Reviewing a minibinder against a Mycobacteroides RidA family protein

The starting design is a helical minibinder of 89 residues that rests mainly on its second and fifth helices against a RidA family protein from Mycobacteroides. All structures here are computed, so every effect on binding is a prediction and not a measurement.

Target sequence: MIHRLPQDAPWEVDYGYTKAVVAGPWVLVSGHVSLEQEDSVGQARAAFRDVLATAKRVGAQPSDVVRVRIFYTETDDADAISRAFKEVFGGDHPPAATMVRVASLMLPQLKIEIDLDAYLGNTH

Starting binder: DDELRRRMEAFVEGAPAPAERRFLRSIFDRRPDAFREVFEAFEELVESGEPVTFERLADDFVDEDARMLAGLMNRRYRAAQRRREAAAQ

A model of the two together, with the target as the first chain:
């Protein structure tokens, strides 16, 4: 059975996606961004918070997260972003991870975008 | 108010990137009350002389679109300040 969060943001409607899809035990969370801070680490911390908040809306706790993808733009920021990632995800249940620099994100002000997958098959 | 609407339209059309303009246009068209509320808060903050920050603009807004708007308005303001400072050098 598949559940989808309602589309409620302009990009979701305009480009045909939703914030999260639950497919059986799998939770698939779309990319999240933030403009709260100008720097990469600030944007990353806010995006980590928001992507986890979306996961919780569909029943996934942080310990259910099994994969995180990080897309960043600033060449010199990889180590700082990686340390911020460890602060959030580096506890008892580290996920699979990919971190890759890209030429640009959807807006020129964005330096970070983060998605995640979660697995609900182990919850009791 | 036609003048307020014209200023909001100018803000949308002043976006430096097509993706930003499309995003702003979409909120302006689909969520006009949310756009107006954030824009009025932005103008009030600028007129007050207090520093424009994301926190001050976004304090009363939990909605994702409103928070993205606040971020873009703050960025536009900071870019304009940097240009004024550079011109004064």
């Amino acid at each position: 059975m598949i559940h989808r969060l309602p589309q409620d943001a302009p990009w979701e409607v305009d480009y045909g996606y939703t914030k999260a899809v639950v497919a059986g035990p799998w939770v698939l969370v779309s990319g999240h961004v933030s403009l709260e801070q100008e720097d990469s680490v600030g944007q990353a911390r806010a995006a980590f918070r928001d992507v986890l908040a979306t996961a919780k809306r569909v029943g996934a706790q942080p310990s259910d997260v099994v994969r995180v993808r990080i897309f960043y733009t600033e060449t010199d920021d990889a180590d700082a972003i990686s340390r911020a990632f460890k602060e959030v995800f580096g506890g008892d249940h580290p996920p699979a991870a990919t971190m890759v620099r890209v030429a640009s994100l959807m807006l020129p002000q964005l330096k970070i975008e983060i998605d995640l997958d979660a697995y609900l098959g182990n919850t009791h | 108010d036609d003048e307020l609407r014209r200023r909001m339209e100018a803000f949308v059309e002043g976006a430096p990137a097509p993706a930003e303009r499309r995003f702003l246009r979409s909120i302006f068209d689909r969520r006009p009350d949310a756009f107006r509320e954030v824009f009025e808060a932005f103008e009030e903050l600028v007129e007050s002389g207090e520093p424009v920050t994301f926190e001050r603009l976004a304090d009363d807004f939990v909605d994702e679109d409103a928070r993205m708007l606040a971020g873009l308005m703050n960025r536009r303001y900071r870019a304009a300040q940097r240009r004024r400072e550079a011109a004064a050098q």

The binder's helix 2 lies along a helical stretch of the target from Pro10 to Tyr15 and reaches the target loop bearing Gln109. Helix 5 runs across the target's Val33 to Glu38 loop, forming salt bridges with its Glu36 and Glu38. Each round applies a few swaps to the template, the best binder so far.

The first round is F23W/R30D/F54L. In helix 2, Phe23 rests on target Trp11, while Arg30 touches target Val13 and pairs with target Asp14. Phe54, in helix 4, meets target Glu36. This variant is predicted to bind less tightly than the template. Its placement is uncertain, but an aspartate facing target Asp14 plausibly turns attraction into repulsion.

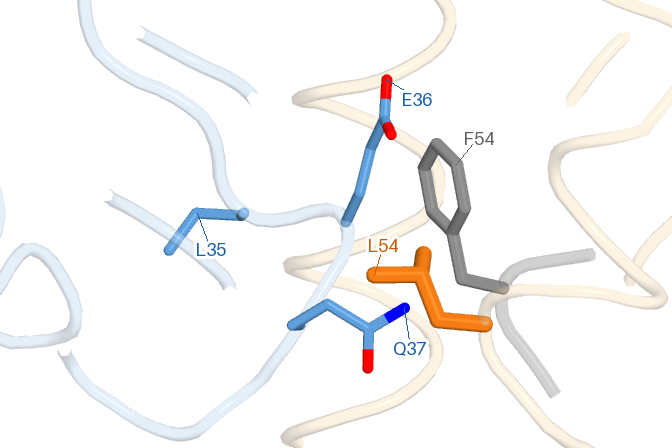
F54L is shown near target Leu35, Glu36 and Gln37, with the old side chain gray, the new one orange and target residues blue. Only one of the repeated predictions is pictured each time, with dashes for its possible hydrogen bonds; the text goes by what most predictions agree on, which may be fewer bonds.

E20T/S26M changes two hydrogen-bonding residues of helix 2: Glu20 reaches target Gln109, and Ser26 target Asp14. When these swaps are applied, binding is expected to strengthen greatly, and the variant becomes the template. Thr20 keeps the hydrogen bond, and Met26 spreads over target Pro10, Trp11, Asp14 and Tyr15. Binder Phe23 gains target Leu107, and binder Ile27 shifts from target Pro10 to Trp11. A flexible nonpolar chain covering those rings is a likely benefit, though neither swap is tested alone.

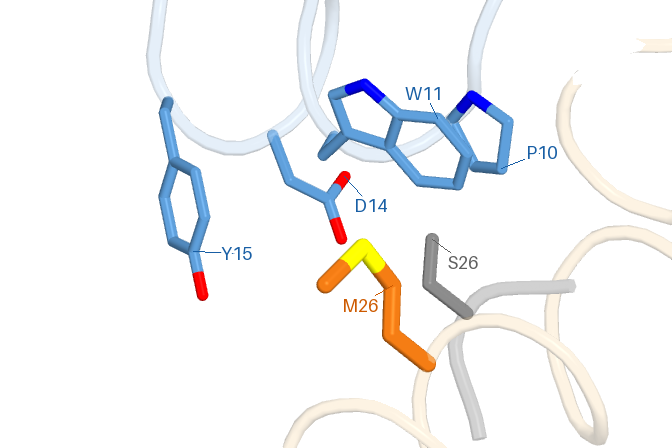
S26M is shown with target Pro10, Trp11, Asp14 and Tyr15.

M26A/R83E trims that methionine and reverses a helix 5 charge that has no lasting target contact. Following these swaps, the complex is predicted to be much less stable. Neither new residue holds a contact, and binder Ile27 and Asp65 both lose touch with target Trp11. Alanine is probably too short to cover the patch.

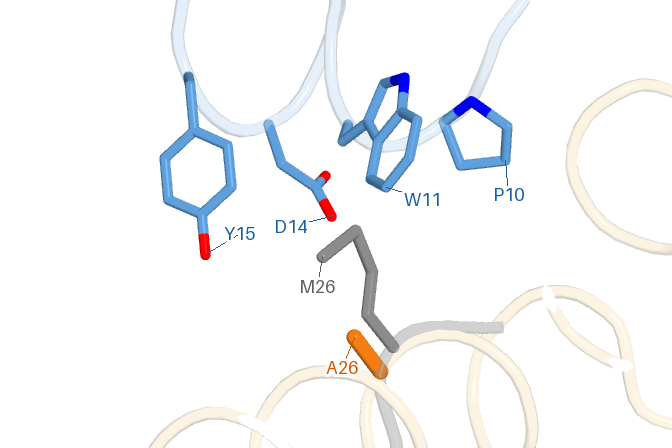
M26A is shown with target Pro10, Trp11, Asp14 and Tyr15.

Next is R30H/D33N/R75I. Arg30 now touches target Pro10 and pairs with target Asp14, while Asp33 in helix 3 has no regular partner. Arg75 in helix 5 bonds to the target backbone at Leu35 and Gln37 and lies against target Leu35, Glu38 and Gln109. In silico, affinity improves over the template, and all three swaps are kept. His30 and Ile75 preserve the packing without the arginines' polar links. Binder Arg78 also loses its salt bridge to target Glu38, and binder Thr20 its hydrogen bond. These losses do not explain the gain, though shorter side chains may cost less to hold in place.

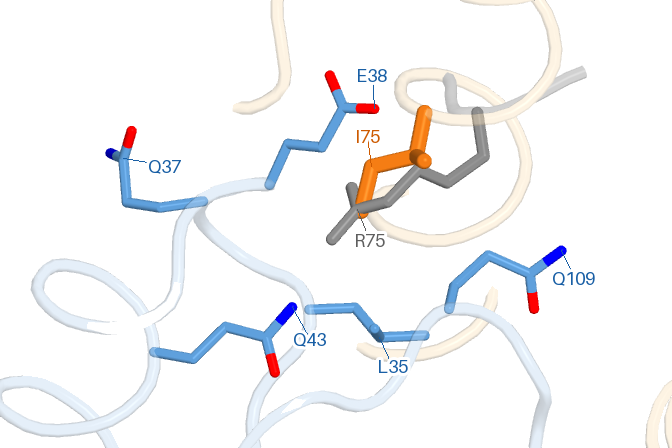
R75I is shown with target Leu35, Gln37, Glu38 and Gln109.

D65M/R76K acts on helix 5, where Asp65 sits against target Pro10 and Trp11 and Arg76 grazes target Gln109. Predicted binding deteriorates sharply. No reliable arrangement of the complex emerges, so crowding by the longer methionine is only a possibility.

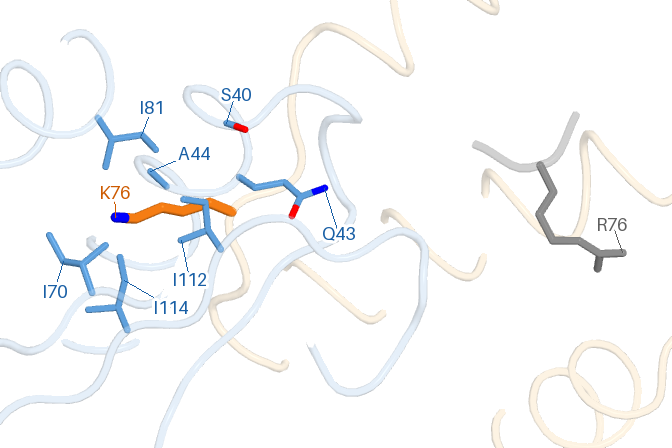
R76K is overlaid on the earlier design's pose, with target residues including Ser40, Gln43 and Ala44.

A19S/D65A replaces the same aspartate, along with Ala19 of helix 2, which brushes target Met106 and Leu107. This variant is predicted to bind more tightly than the template, and it takes over that role. Ser19 hydrogen-bonds to the backbone of target Met106, and Ala65 stays against target Pro10 and Trp11. Binder Phe23 adds target Tyr15 and Met106, while binder Met68 leaves target Val33. The new bond could help, as could removing a charge from beside two nonpolar rings.

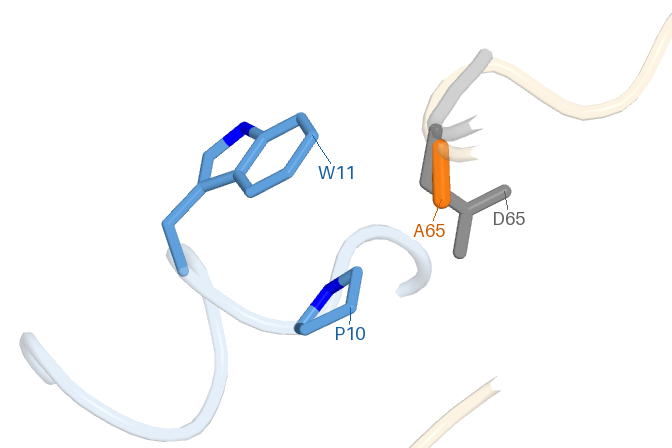
D65A is shown with target Pro10 and Trp11.

L4I/D29R alters Leu4 in helix 1 and Asp29 in helix 2, neither in sustained contact with the target. With these swaps applied, binding is expected to weaken greatly. The variant cannot be placed with confidence, and the template's contacts offer no explanation.

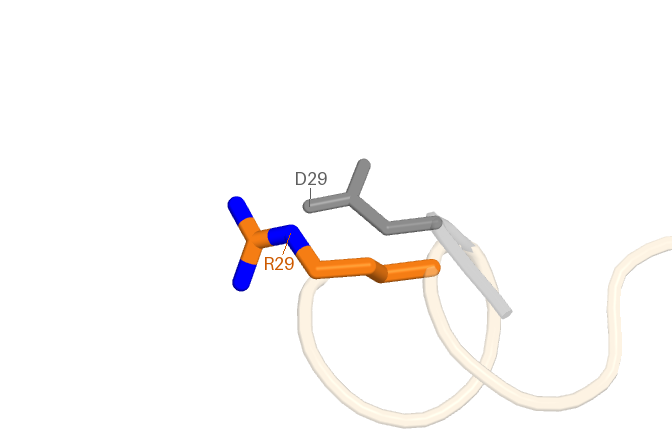
D29R is overlaid on the earlier design's pose, with no target residue close enough to draw.

In the round T20E/M26H/R31H, Thr20 starts out bonded to target Gln109 again, and Met26 covers the patch around target Trp11. Arg31, in the loop after helix 2, holds target Asp8 by a salt bridge and a backbone hydrogen bond. Following the swaps, the modelled complex is less stable. Glu20 keeps the bond and touches target Pro108, His26 bonds to target Asp14 and Tyr15, and His31 trades target Asp8 for Pro10 and Asp14. Position 26 no longer covers target Pro10 or Trp11, and binder Phe23 and His30 lose packing too. The new polar links seemingly fail to repay those losses.

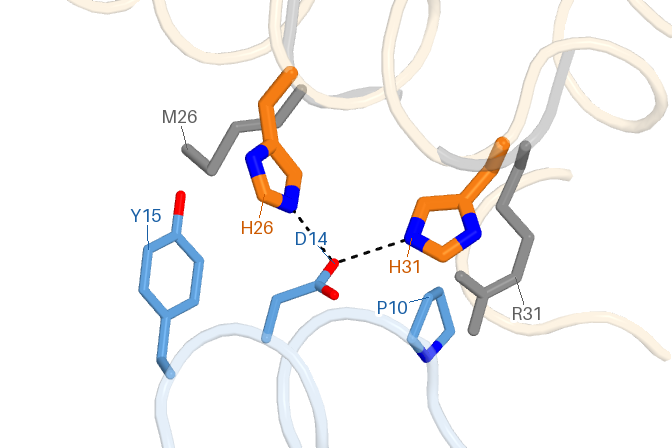
M26H/R31H is shown with target Pro10, Asp14 and Tyr15, the old binder laid onto the new pose.

E64M/I75Q returns to helix 5. Glu64 touches target Trp11 and pairs with target Lys19, but also sits near the like charges of target Asp8 and Glu12. Ile75 leans on target Leu35, Glu38 and Gln109. In silico, affinity declines steeply, leaving no dependable picture of the contacts. Losing the salt bridge may outweigh any relief from repulsion, or glutamine may fit its site poorly.

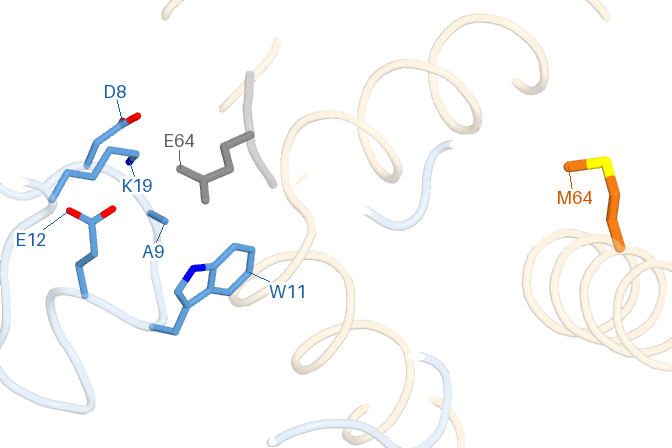
E64M is overlaid on the earlier design's pose, near target Asp8, Trp11, Glu12 and Lys19.

F23I/M26I/R31E changes Phe23, which meets target Trp11, Tyr15, Met106 and Leu107, its neighbour Met26 on the same rings, and Arg31, the partner of target Asp8. Computed binding deteriorates markedly, and the geometry is unresolved. Branched isoleucines may cover the rings less well, and glutamate could repel target Asp8.

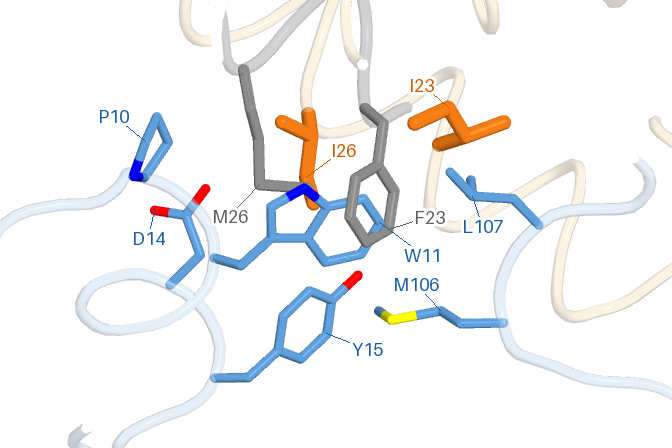
F23I/M26I is shown with target Pro10, Trp11, Asp14, Tyr15, Met106 and Leu107.

R5E/Q81R changes charges in helices 1 and 5, at positions with no consistent target partner. This variant is predicted to bind far less tightly than the template. It has no trustworthy placement, and no known contact accounts for the drop.

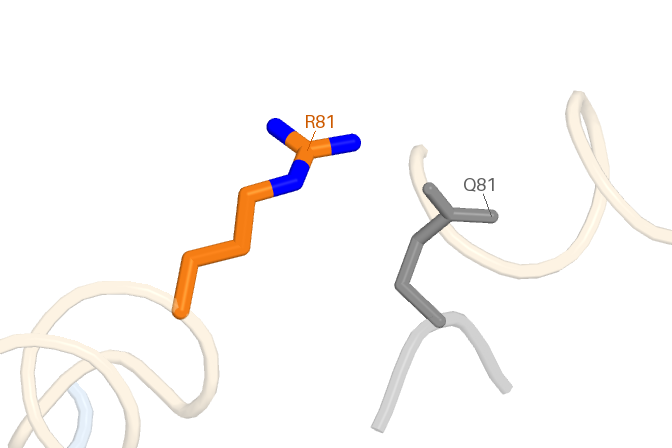
Q81R is overlaid on the earlier design's pose, with no target residue within drawing range.

S19R/D63N replaces Ser19, bonded to the backbone of target Met106, and Asp63, a loop residue without a steady contact. When the pair is applied, modelled binding weakens severely. How the variant sits is unclear, but arginine probably cannot reproduce serine's close approach to the backbone.

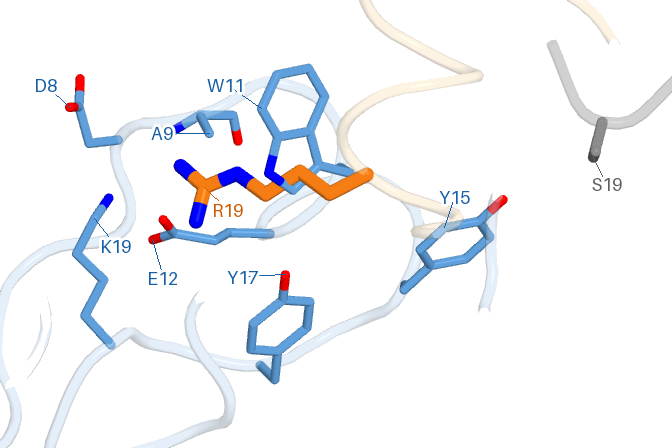
S19R is overlaid on the earlier design's pose, with target residues including Trp11, Glu12 and Tyr15.

I27S/H30K alters helix 2 where Ile27 touches target Trp11 and His30 touches target Pro10. Following these swaps, the complex is expected to be far less stable. The new contacts cannot be read reliably, though serine would offer the tryptophan much less nonpolar surface.

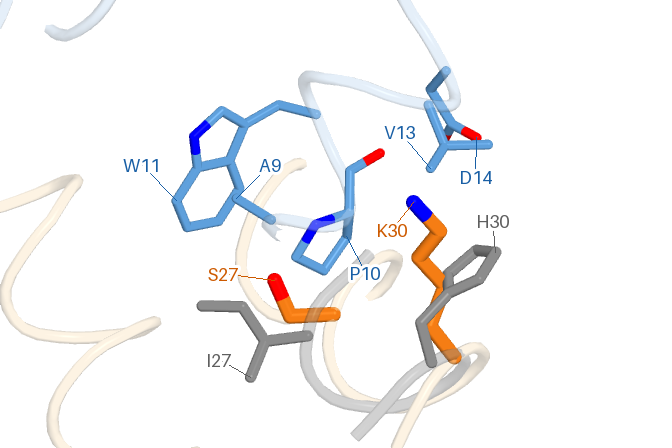
I27S/H30K is overlaid on the earlier design's pose, near target Pro10, Trp11, Val13 and Asp14.

F23L/F54K/R82K involves Phe23 on the target's aromatic patch, Phe54 against target Glu36, and Arg82 of helix 5, paired with target Glu38. In silico, affinity falls far below the template's, with no convincing bound arrangement. Leucine may be a poor substitute for the broad ring, but either lysine could share the blame.

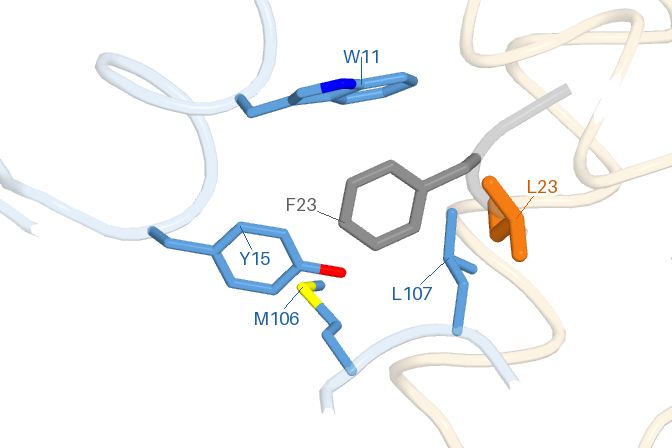
F23L is shown with target Trp11, Tyr15, Met106 and Leu107.

H30Y/R31D/L72V changes His30 beside target Pro10, Arg31 at target Asp8, and Leu72 of helix 5, which lies on target Leu35 and Gln109. Predicted binding deteriorates greatly. With the structure in doubt, repulsion from target Asp8 and valine's shorter reach are only candidate causes.

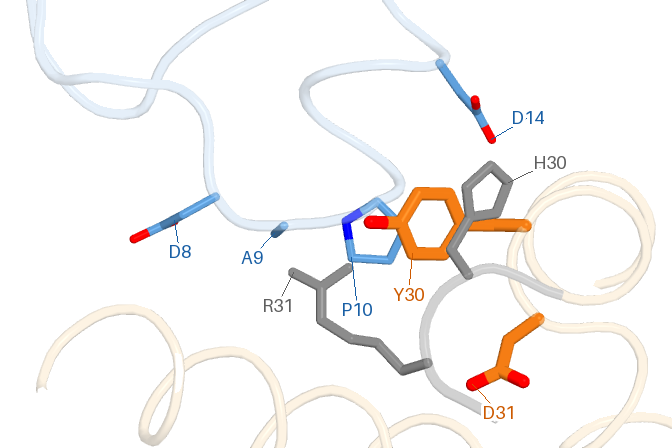
H30Y/R31D is shown with target Asp8, Ala9, Pro10 and Asp14.

M26G/R82L replaces the methionine lying over target Trp11 and its neighbours, and the arginine paired with target Glu38. This variant is expected to bind much less tightly than the template. Its position on the target is unsettled, but likely costs are that glycine has no side chain to pack and tends to loosen helices, while leucine cannot form a salt bridge.

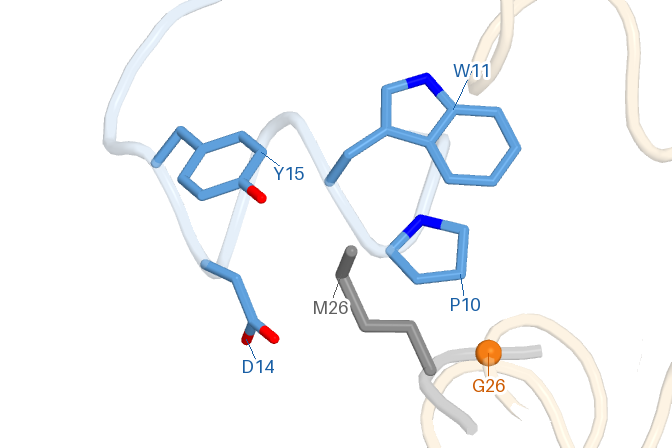
M26G is overlaid on the earlier design's pose, near target Pro10, Trp11, Asp14 and Tyr15.

The best design overall carries A19S/E20T/S26M/R30H/D33N/D65A/R75I. It is predicted to bind far better than the start, and its interface is modelled with confidence.

Final binder: DDELRRRMEAFVEGAPAPSTRRFLRMIFDHRPNAFREVFEAFEELVESGEPVTFERLADDFVDEAARMLAGLMNIRYRAAQRRREAAAQ

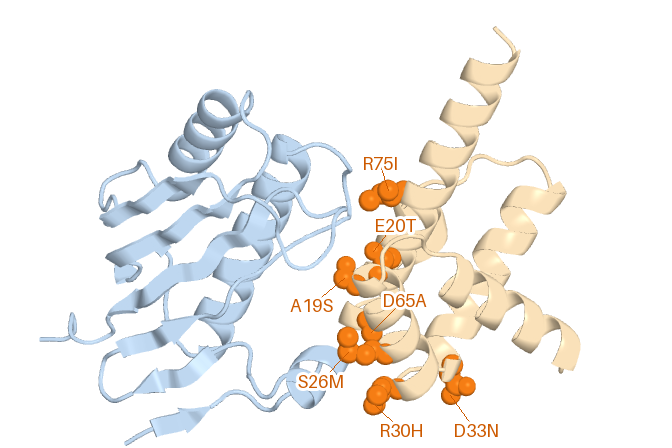
The final complex is shown with the target pale blue, the binder pale orange and side chains that differ from the start as orange spheres.

The predictions favor nonpolar cover for the target's Pro10, Trp11 and Tyr15. The binder supplies it with phenylalanine at 23, a long, flexible methionine at 26, isoleucine at 27, histidine at 30 and a small, uncharged residue at 65. Binder Met68, Leu72 and Ile75 form a second nonpolar group around target Leu35. At the rim, the favored design uses small hydroxyl side chains at 19 and 20 to bond with the target's Met106 backbone and Gln109. Binder Arg31, Glu64, Arg67 and Arg82 pair with target Asp8, Lys19, Glu36 and Glu38, respectively.

The predictions disfavor variants that shrink the nonpolar cover or make it polar, put an acid at binder position 30 or 31, or place a long side chain at 19 or 65. Swaps away from the interface can also be costly, so those positions should not be assumed free. Because every round combines swaps, each single-position preference remains an inference.